Redesigning a nanobody against Leeuwenhoekiella TonB

The binder, a nanobody, covers a surface of the energy transducer TonB from Leeuwenhoekiella that is made up of one face of a helix, the loop after it and a strand near the end of the chain. All structures and binding effects described here come from computation, and none has been measured.

Target sequence: MKKLFVIALLIFFGNTYAQEGITVSGNALSIREIPPVWPGCSGSEAEKKACFKKQLVNHVVTNFRFPEGYKKGTVKEPVIVDFVINEEGKPQILGVKGGTKPLQEEAKRNIMAIPQMTPGQAGGKPRAIKYSMPFTF

Starting nanobody: QVKLEESGGGLVQAGGSLRLSCAASGSIFSGAIMGWFRQAPGKEREFVADINSKTGNTYYADSVKGRFTIYRDNYKNTVYLQMNSLKPEDTAVYYCNAHYRIGGQEYWGQGTQVTVSS

The predicted pose of the binder on its target:
């Protein structure tokens, strides 16, 4: 018995990560994934997720620096950084595209400055969690 | 829903001053970058100035440095552009803009006309 309840519950889980333009990769619906925990975040799993989101946004906003000589308003194409928070809780770049090379380098520098976290988990084991993040200028 | 409402435009003589205001409604200010673009007839929209709502850092286009000052009032969710020593070349529709560094969300006001006569 069964079976239809599980399917119905899966329908209720919308894409909770789209608001920030951040895409979480992984099979969260089949195996309960626990996302990385940003230093200083605490509380319930929901509170830690909200704290992570807030801290990531704050990190990017406060640490971003335009390349020397950059003229604002001249590059409309976003830079997309694909990265992981690895099994040690550290950021690691998977790829970058869009924008200009100087802006790509700054976006990568910004991501690599993310502090080490408690790594994500799936099935009780540390797992790398993938992110795709657009930077706009 | 975020809405931006500009005010303060008008007609002014060269050498004069105006202050533009952009009031934001909705949950915009945490982490937003707010500022101004302008578009003269027959020209492309160009950046004027912005302010990072989290750090207070400001950035200006070269053409307005020393003449324009951008600042914000976090209590009123409002960004101001003080425009001094206005020139006929500053004549344009001025648009308020808000965006976040990540996520690609961007909001525009309807624009306010600034006309500087010689």
């Amino acid at each position: 018995m069964k079976k239809l309840f599980v399917i119905a519950l899966l329908i209720f889980f919308g894409n909770t990560y789209a608001q920030e333009g951040i895409t979480v990769s992984g099979n969260a619906l089949s195996i309960r994934e626990i996302p990385p925990v940003w230093p200083g975040c605490s509380g319930s799993e929901a509170e830690k997720k909200a704290c992570f989101k807030k801290q990531l946004v704050n990190h990017v906003v406060t640490n971003f620096r335009f390349p020397e000589g950059y003229k604002k308003g001249t590059v409309k194409e976003p830079v997309i950084v694909d990265f992981v928070i690895n099994e040690e809780g550290k950021p690691q770049i998977l790829g970058v595209k869009g924008g200009t090379k100087p802006l790509q380098e700054e976006a990568k520098r910004n991501i690599m400055a993310i502090p080490q976290m408690t790594p994500g988990q799936a099935g009780g084991k540390p797992r790398a969690i993938k992110y795709s993040m657009p930077f706009t200028f | 829903q975020v809405k931006l409402e500009e005010s303060g435009g008008g007609l002014v003589q060269a050498g004069g001053s105006l202050r533009l205001s952009c009031a934001a409604s909705g949950s915009i200010f945490s982490g937003a970058i707010m500022g101004w673009f302008r578009q003269a007839p027959g020209k492309e929209r160009e950046f004027v100035a912005d302010i990072n709502s989290k750090t207070g850092n400001t950035y200006y286009a070269d053409s307005v440095k020393g003449r324009f000052t951008i600042y914000r009032d976090n209590y009123k969710n409002t960004v101001y552009l003080q425009m001094n020593s206005l020139k006929p070349e500053d004549t344009a529709v001025y648009y308020c803009n808000a965006h976040y560094r990540i996520g690609g969300q961007e909001y525009w006001g309807q624009g306010t006309q600034v006309t500087v006569s010689s």

Residues are numbered sequentially along each chain, not by an antibody scheme. Mutations are always in the nanobody, and each mutant is built on and compared with the current lead, initially the starting design.

1. Lys54Leu + Gln105Glu is predicted to bind much more tightly and becomes the current lead. The pose shifts, and CDR2 position 54 moves from the target's Val61 and Thr62 to its Asn58. In CDR3, Glu105 trades a hydrogen bond with the backbone of target Gln19 for a salt bridge with target Lys53. Removing a positive charge and adding a negative one plausibly suits this lysine-rich surface, though neither mutation can be credited alone.

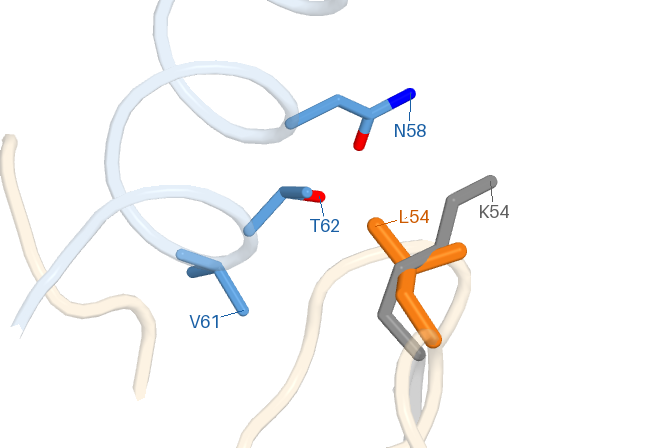
Lys54Leu beside target Asn58, Val61 and Thr62, with the old side chain gray, the new one orange and target residues blue. Throughout, dashed lines are the polar contacts of just the one model drawn; some don't hold up in repeat predictions, and the text doesn't count them.

2. Ser30Arg + Tyr100Phe + Arg101Leu is far inferior by the score. In CDR3, Leu101 keeps the backbone pairing with target Thr136, but loses arginine's additional hydrogen bond there and its contact with target Phe66. Phe100 leaves target Val57, while Arg30 in CDR1 only grazes the helix. Arginine's reach and polar tip may be worth more than relief from the like charge of nearby target Lys72.

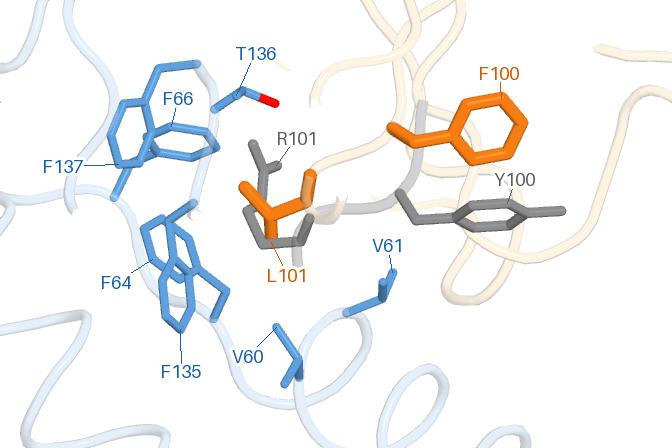
Arg101Leu and Tyr100Phe with target Val60, Phe64, Phe66 and Thr136.

3. Ile102Phe + Gly104Pro underperforms badly in silico. Ile102 in CDR3 sits among the target's Leu56, Val57, Val60, Met133 and Phe135; phenylalanine keeps most of these and exchanges Val57 for Ile111. Pro104, like the glycine, only brushes target Pro134. Glu105 loses its salt bridge, suggesting that the larger ring or the stiffer backbone displaces the loop.

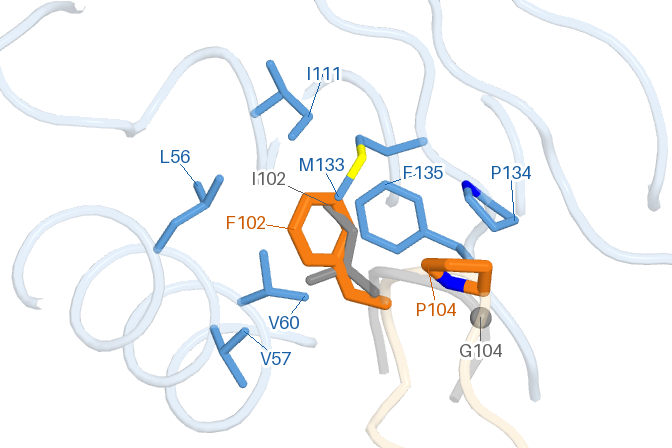
Ile102Phe and Gly104Pro with target Leu56, Val57, Val60, Ile111, Met133, Pro134 and Phe135.

4. Ser30Asp + Asn57Ile is expected to be a weaker binder. Position 30 goes from skimming target Asn58 to skimming target Lys54 and Val57, and CDR2 position 57 has no lasting contact as either residue. The contacts do not explain the decline.

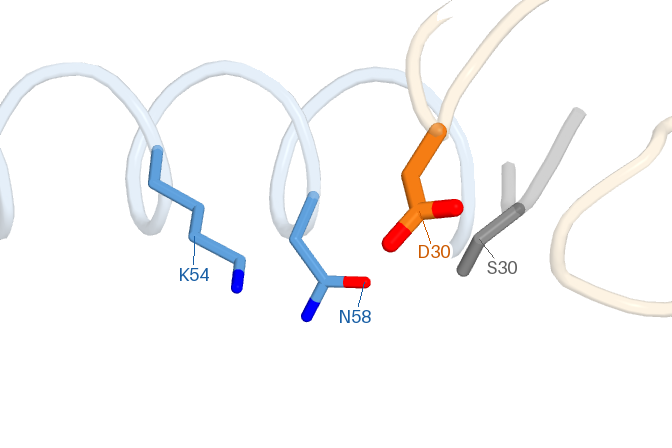
Ser30Asp near target Lys54 and Asn58.

5. With Gly31Ile + Asp50Thr, predicted binding is sharply reduced. No reliable pose emerges, so only the old contacts offer clues. Gly31 in CDR1 lies just off the target's Val57, Asn58 and Val61, where a branched side chain may not fit. Threonine also lacks the charge for the salt bridge from Asp50, in CDR2, to target Lys72.

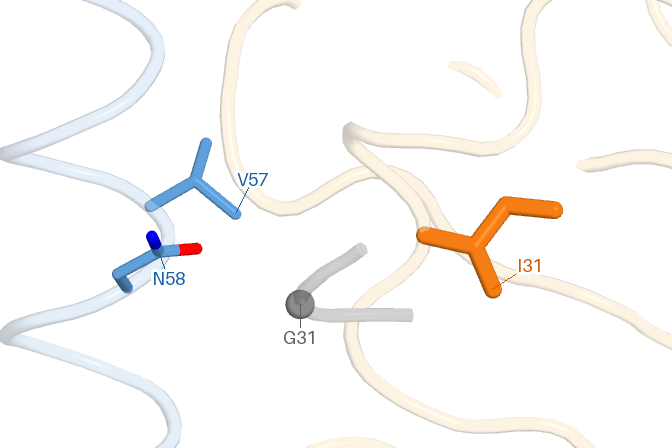
Gly31Ile laid onto the current lead's pose, beside target Val57 and Asn58.

6. Asp50Glu + Leu54Pro + Ile102Ser is predicted to bind far more weakly, and its placement is uncertain. Serine is small and polar, a poor match for the hydrophobic patch that Ile102 covers. Proline may distort CDR2 where Leu54 meets target Asn58, and glutamate keeps the charge facing target Lys72 but alters its reach.

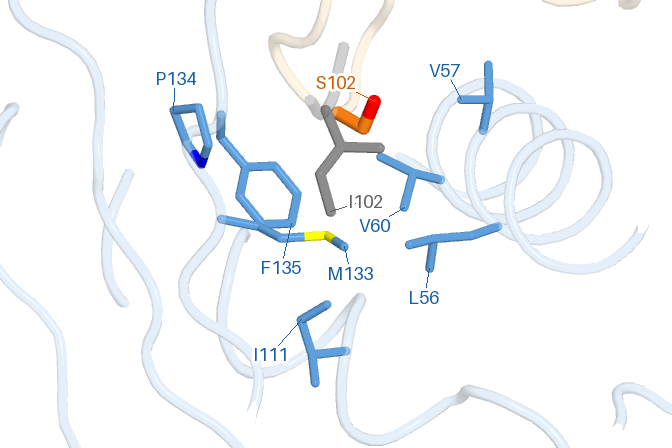
Ile102Ser modelled on the current lead's pose, among target Leu56, Val57, Val60, Met133 and Phe135.

7. Gly31Ser + Tyr100Asp + Ile102Lys is markedly inferior by the score and has no dependable pose. Tyr100, which rests on target Val57, and Ile102 both give way to charged residues, which are costly to bury against nonpolar side chains. Ser31 also adds bulk close to the helix.

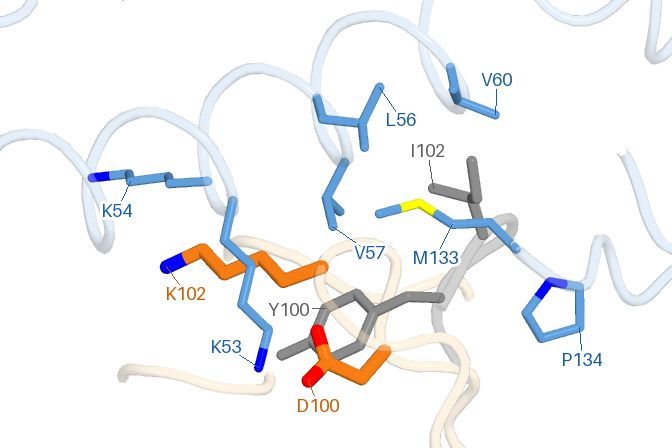
Ile102Lys and Tyr100Asp placed on the current lead's pose, near target Leu56, Val57, Val60 and Met133.

8. Ile33Tyr + Asn52Val + Arg101Val is expected to be a much weaker binder, with no convincing placement. Valine is probably too short to match Arg101's reach across the target's Val60, Phe64, Phe66 and Phe137. At CDR2 position 52, it removes the amide that hydrogen-bonds to the backbone of target Val61. Tyrosine may crowd that same target residue, which Ile33 in CDR1 touches lightly.

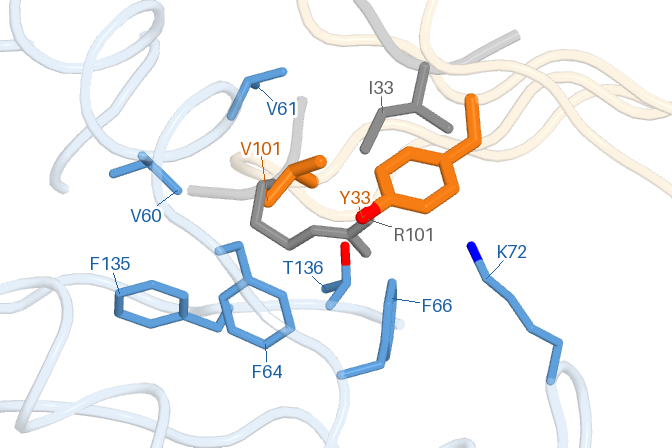
Arg101Val and Ile33Tyr with target Val60, Val61, Phe64, Phe66 and Thr136.

9. Asn52Leu + Thr55Ser underperforms by a wide margin in silico and yields no trustworthy pose. Leucine is about the size of asparagine, but its side chain cannot hydrogen-bond to the backbone of target Val61. Serine lacks the methyl group of Thr55, which lies against target Thr62. Either loss could loosen CDR2's hold on the end of the helix.

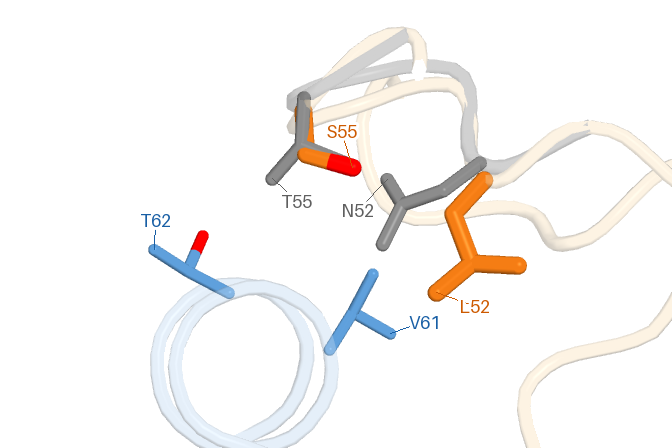
Asn52Leu and Thr55Ser overlaid on the current lead's pose, beside target Val61 and Thr62.

10. With Ser30Asp + Asn57Ile + Glu106Gln, predicted binding is improved, and all three mutations pass into the current lead. Asp30 and Ile57 make no steady contact, while Gln106 in CDR3 newly brushes target Thr136. Since mutant 4 differs only in keeping Glu106, the gain traces to Glu106Gln. A neutral amide may sit more easily beside the strand, but the contacts explain little: Tyr100 even loses its backbone hydrogen bond to target Thr136, and Ile102 its contact with target Val57.

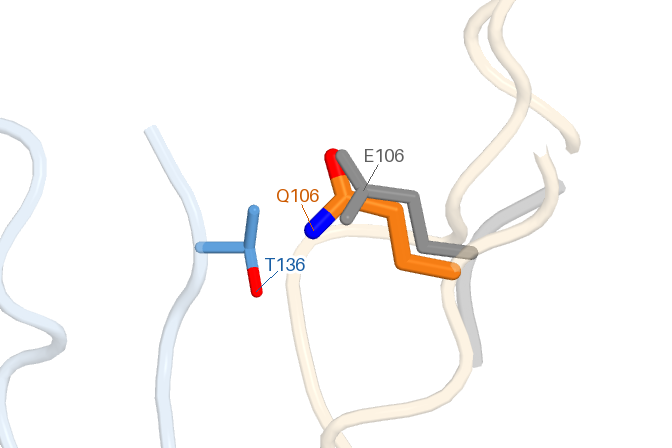
Glu106Gln beside target Thr136.

11. Leu54Lys + Gln106Asn is predicted to bind much more weakly. In the current lead, Leu54 spans the target's Asn58, Val61 and Thr62; lysine retains only Val61. The shorter Asn106 no longer reaches target Thr136, and in CDR1 Phe29 and Ile33 lose contacts with the helix. Together with mutant 1, this suggests that leucine suits position 54 better than lysine, although both comparisons involve a second mutation.

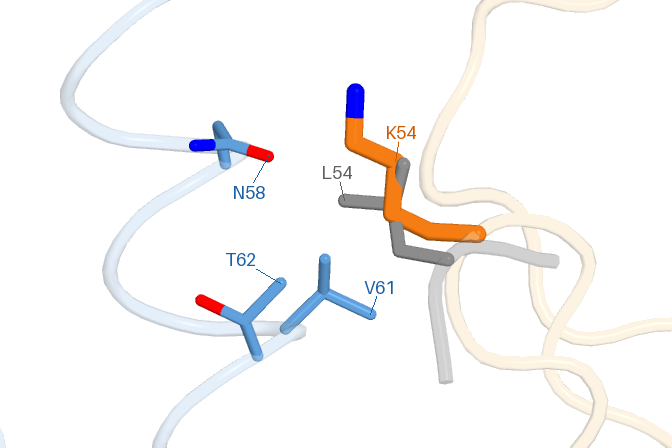
Leu54Lys with target Asn58, Val61 and Thr62.

12. Gly31Asn + Tyr59Phe + Gly103Leu scores as far inferior, and the pose is unresolved. Tyr59 in CDR2 lies against the target's Phe66 and Lys72, and phenylalanine removes only its hydroxyl. The other mutations put side chains in potentially tight places: by the helix at 31, and at 103, where the CDR3 backbone hydrogen-bonds to that of target Pro134.

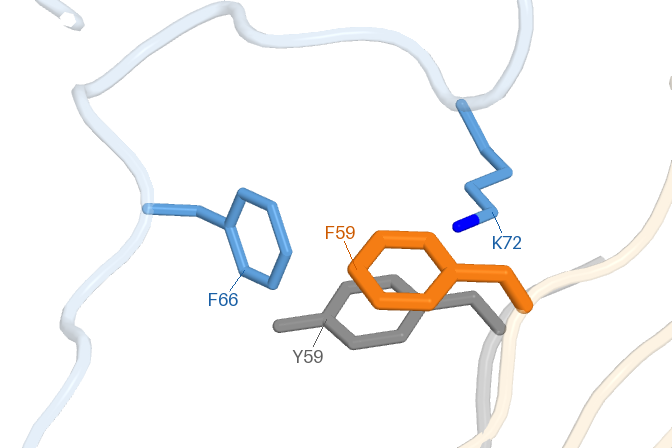
Tyr59Phe with target Phe66 and Lys72.

13. For Asp50Leu + Tyr100Val + Glu105Asp, predicted binding is greatly reduced, with no credible pose. Leucine cannot form the salt bridge to target Lys72, and aspartate may be too short to keep the one to target Lys53. Valine also offers target Val57 less surface than tyrosine does.

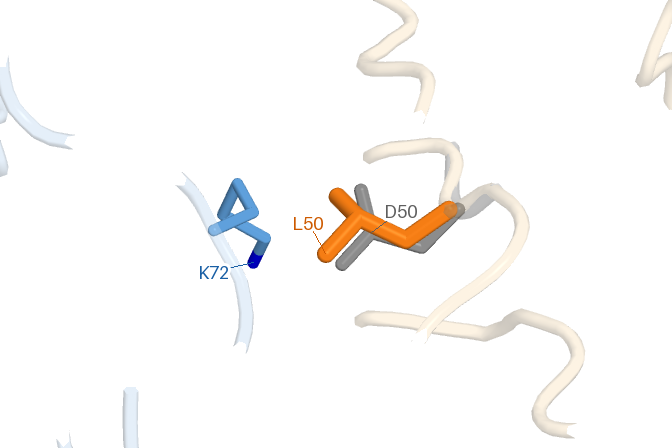
Asp50Leu superimposed on the current lead's pose, beside target Lys72.

14. Phe29Val + Gly103Asn is expected to be a far weaker binder. Phe29 leans on the target's Lys53 and Val57, whereas the smaller valine makes no steady contact. Asn103 stays near target Pro134 but loses the backbone hydrogen bond, perhaps because that geometry needs glycine's flexibility. The design thus gives up contacts on both helix and strand.

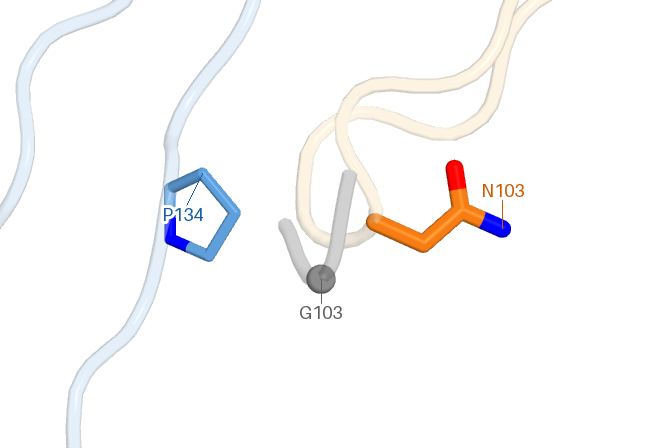
Gly103Asn beside target Pro134.

15. Ile33Phe + Tyr59Gln strongly underperforms in silico and cannot be placed with confidence. Ile33 sits against target Val61 in the current lead, and a ring may be too large there, as with tyrosine in mutant 8. Glutamine removes the flat aromatic face that Tyr59 presents to the target's Phe66 and Lys72.

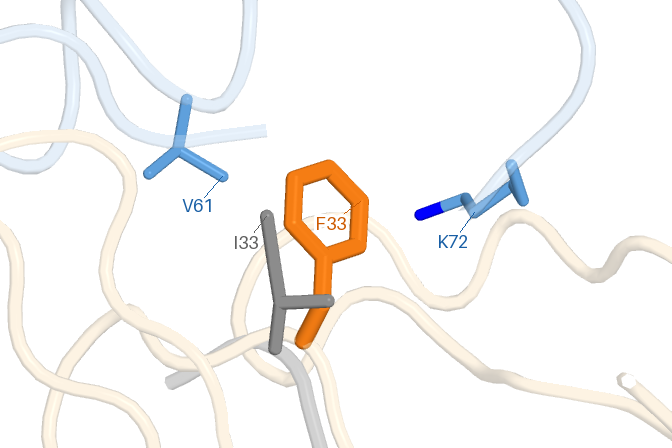
Ile33Phe with target Val61 and Lys72.

16. Thr55Ser + Tyr59Leu + Tyr100Arg is predicted to bind far more weakly, without a settled pose. Ser55 offers less to target Thr62, and Leu59 stays hydrophobic but lacks the ring that meets target Phe66. Arg100 puts a positive charge by target Val57, on a helix already bearing lysines. Any of these could contribute.

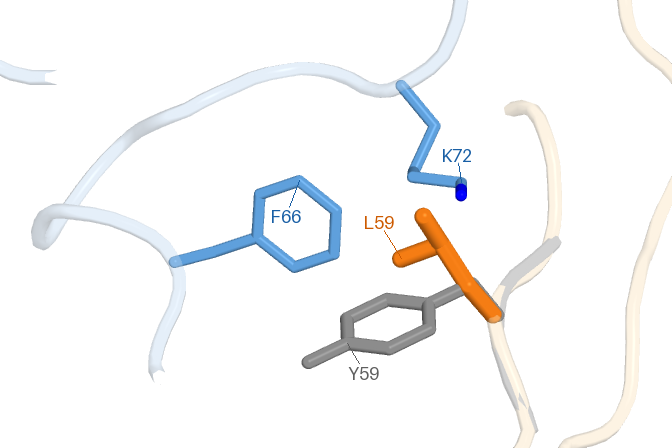
Tyr59Leu set on the current lead's pose, near target Phe66 and Lys72.

17. With Tyr100Asn + Gly103Thr, predicted binding is steeply reduced and no firm pose is found. Asparagine replaces the ring on target Val57 with a small polar group. Threonine's branched side chain may hinder the backbone pairing with target Pro134, consistent with the loss seen in mutant 14.

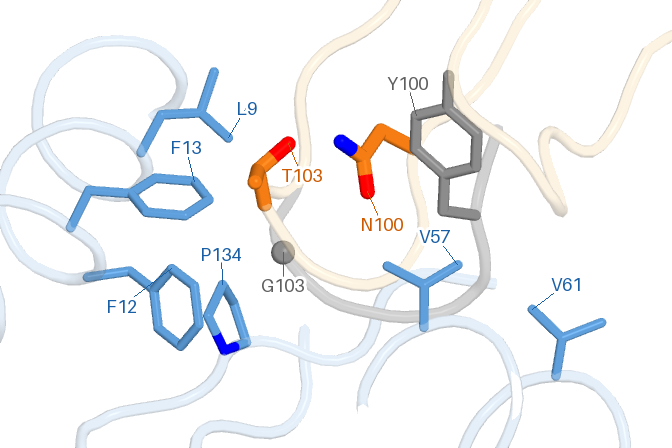
Gly103Thr and Tyr100Asn, with target residues including Val57, Val61 and Pro134.

The best design overall is mutant 10, which carries Ser30Asp + Lys54Leu + Asn57Ile + Gln105Glu + Glu106Gln. It is predicted to bind much more tightly than the starting nanobody, and its modelled interface is confident.

Final nanobody: QVKLEESGGGLVQAGGSLRLSCAASGSIFDGAIMGWFRQAPGKEREFVADINSLTGITYYADSVKGRFTIYRDNYKNTVYLQMNSLKPEDTAVYYCNAHYRIGGEQYWGQGTQVTVSS

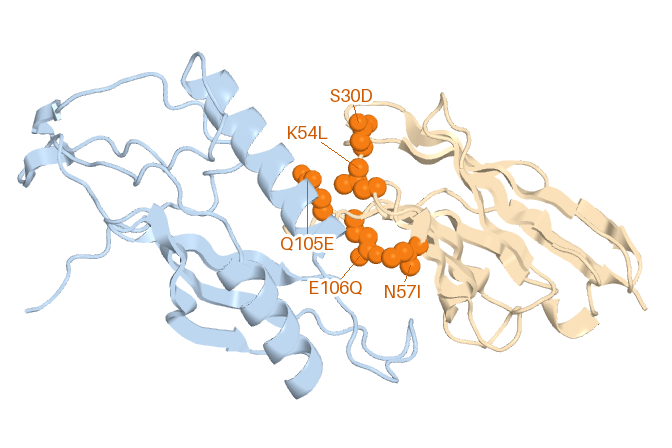
The whole final complex, with the target pale blue, the binder pale orange and side chains that differ from the start as orange spheres.

The predictions favor a CDR3 that grips the target's helix and strand together. Ile102 supplies a medium-sized aliphatic side chain for the target's Leu56, Val60, Met133 and Phe135. Arg101 reaches across target Phe64 and Phe66 while hydrogen-bonding to Thr136, and Gly103 pairs with the backbone of target Pro134. Beside the strand, glutamine is preferred to glutamate at 106.

On the helix, the favored design has aromatic Phe29 and Tyr100 against target Val57, aliphatic Ile33 and Leu54 against target Val61, the Asn52 amide on that residue's backbone, and Thr55 against target Thr62. Tyr59 provides a ring for the following loop. Acidic side chains meet the surrounding lysines: Glu105 pairs with target Lys53, Asp50 with Lys72, and framework Asp62 and Glu44 with Lys71 and Lys76.

The predictions argue against side chains at Gly31 and Gly103, rings at 33, polar or charged residues at 102, a shorter residue at 101, lysine at 54, and loss of the acidic partners. These mutations all come in combinations, many without a reliable pose, so each caution is an inference rather than a rule established for a single position.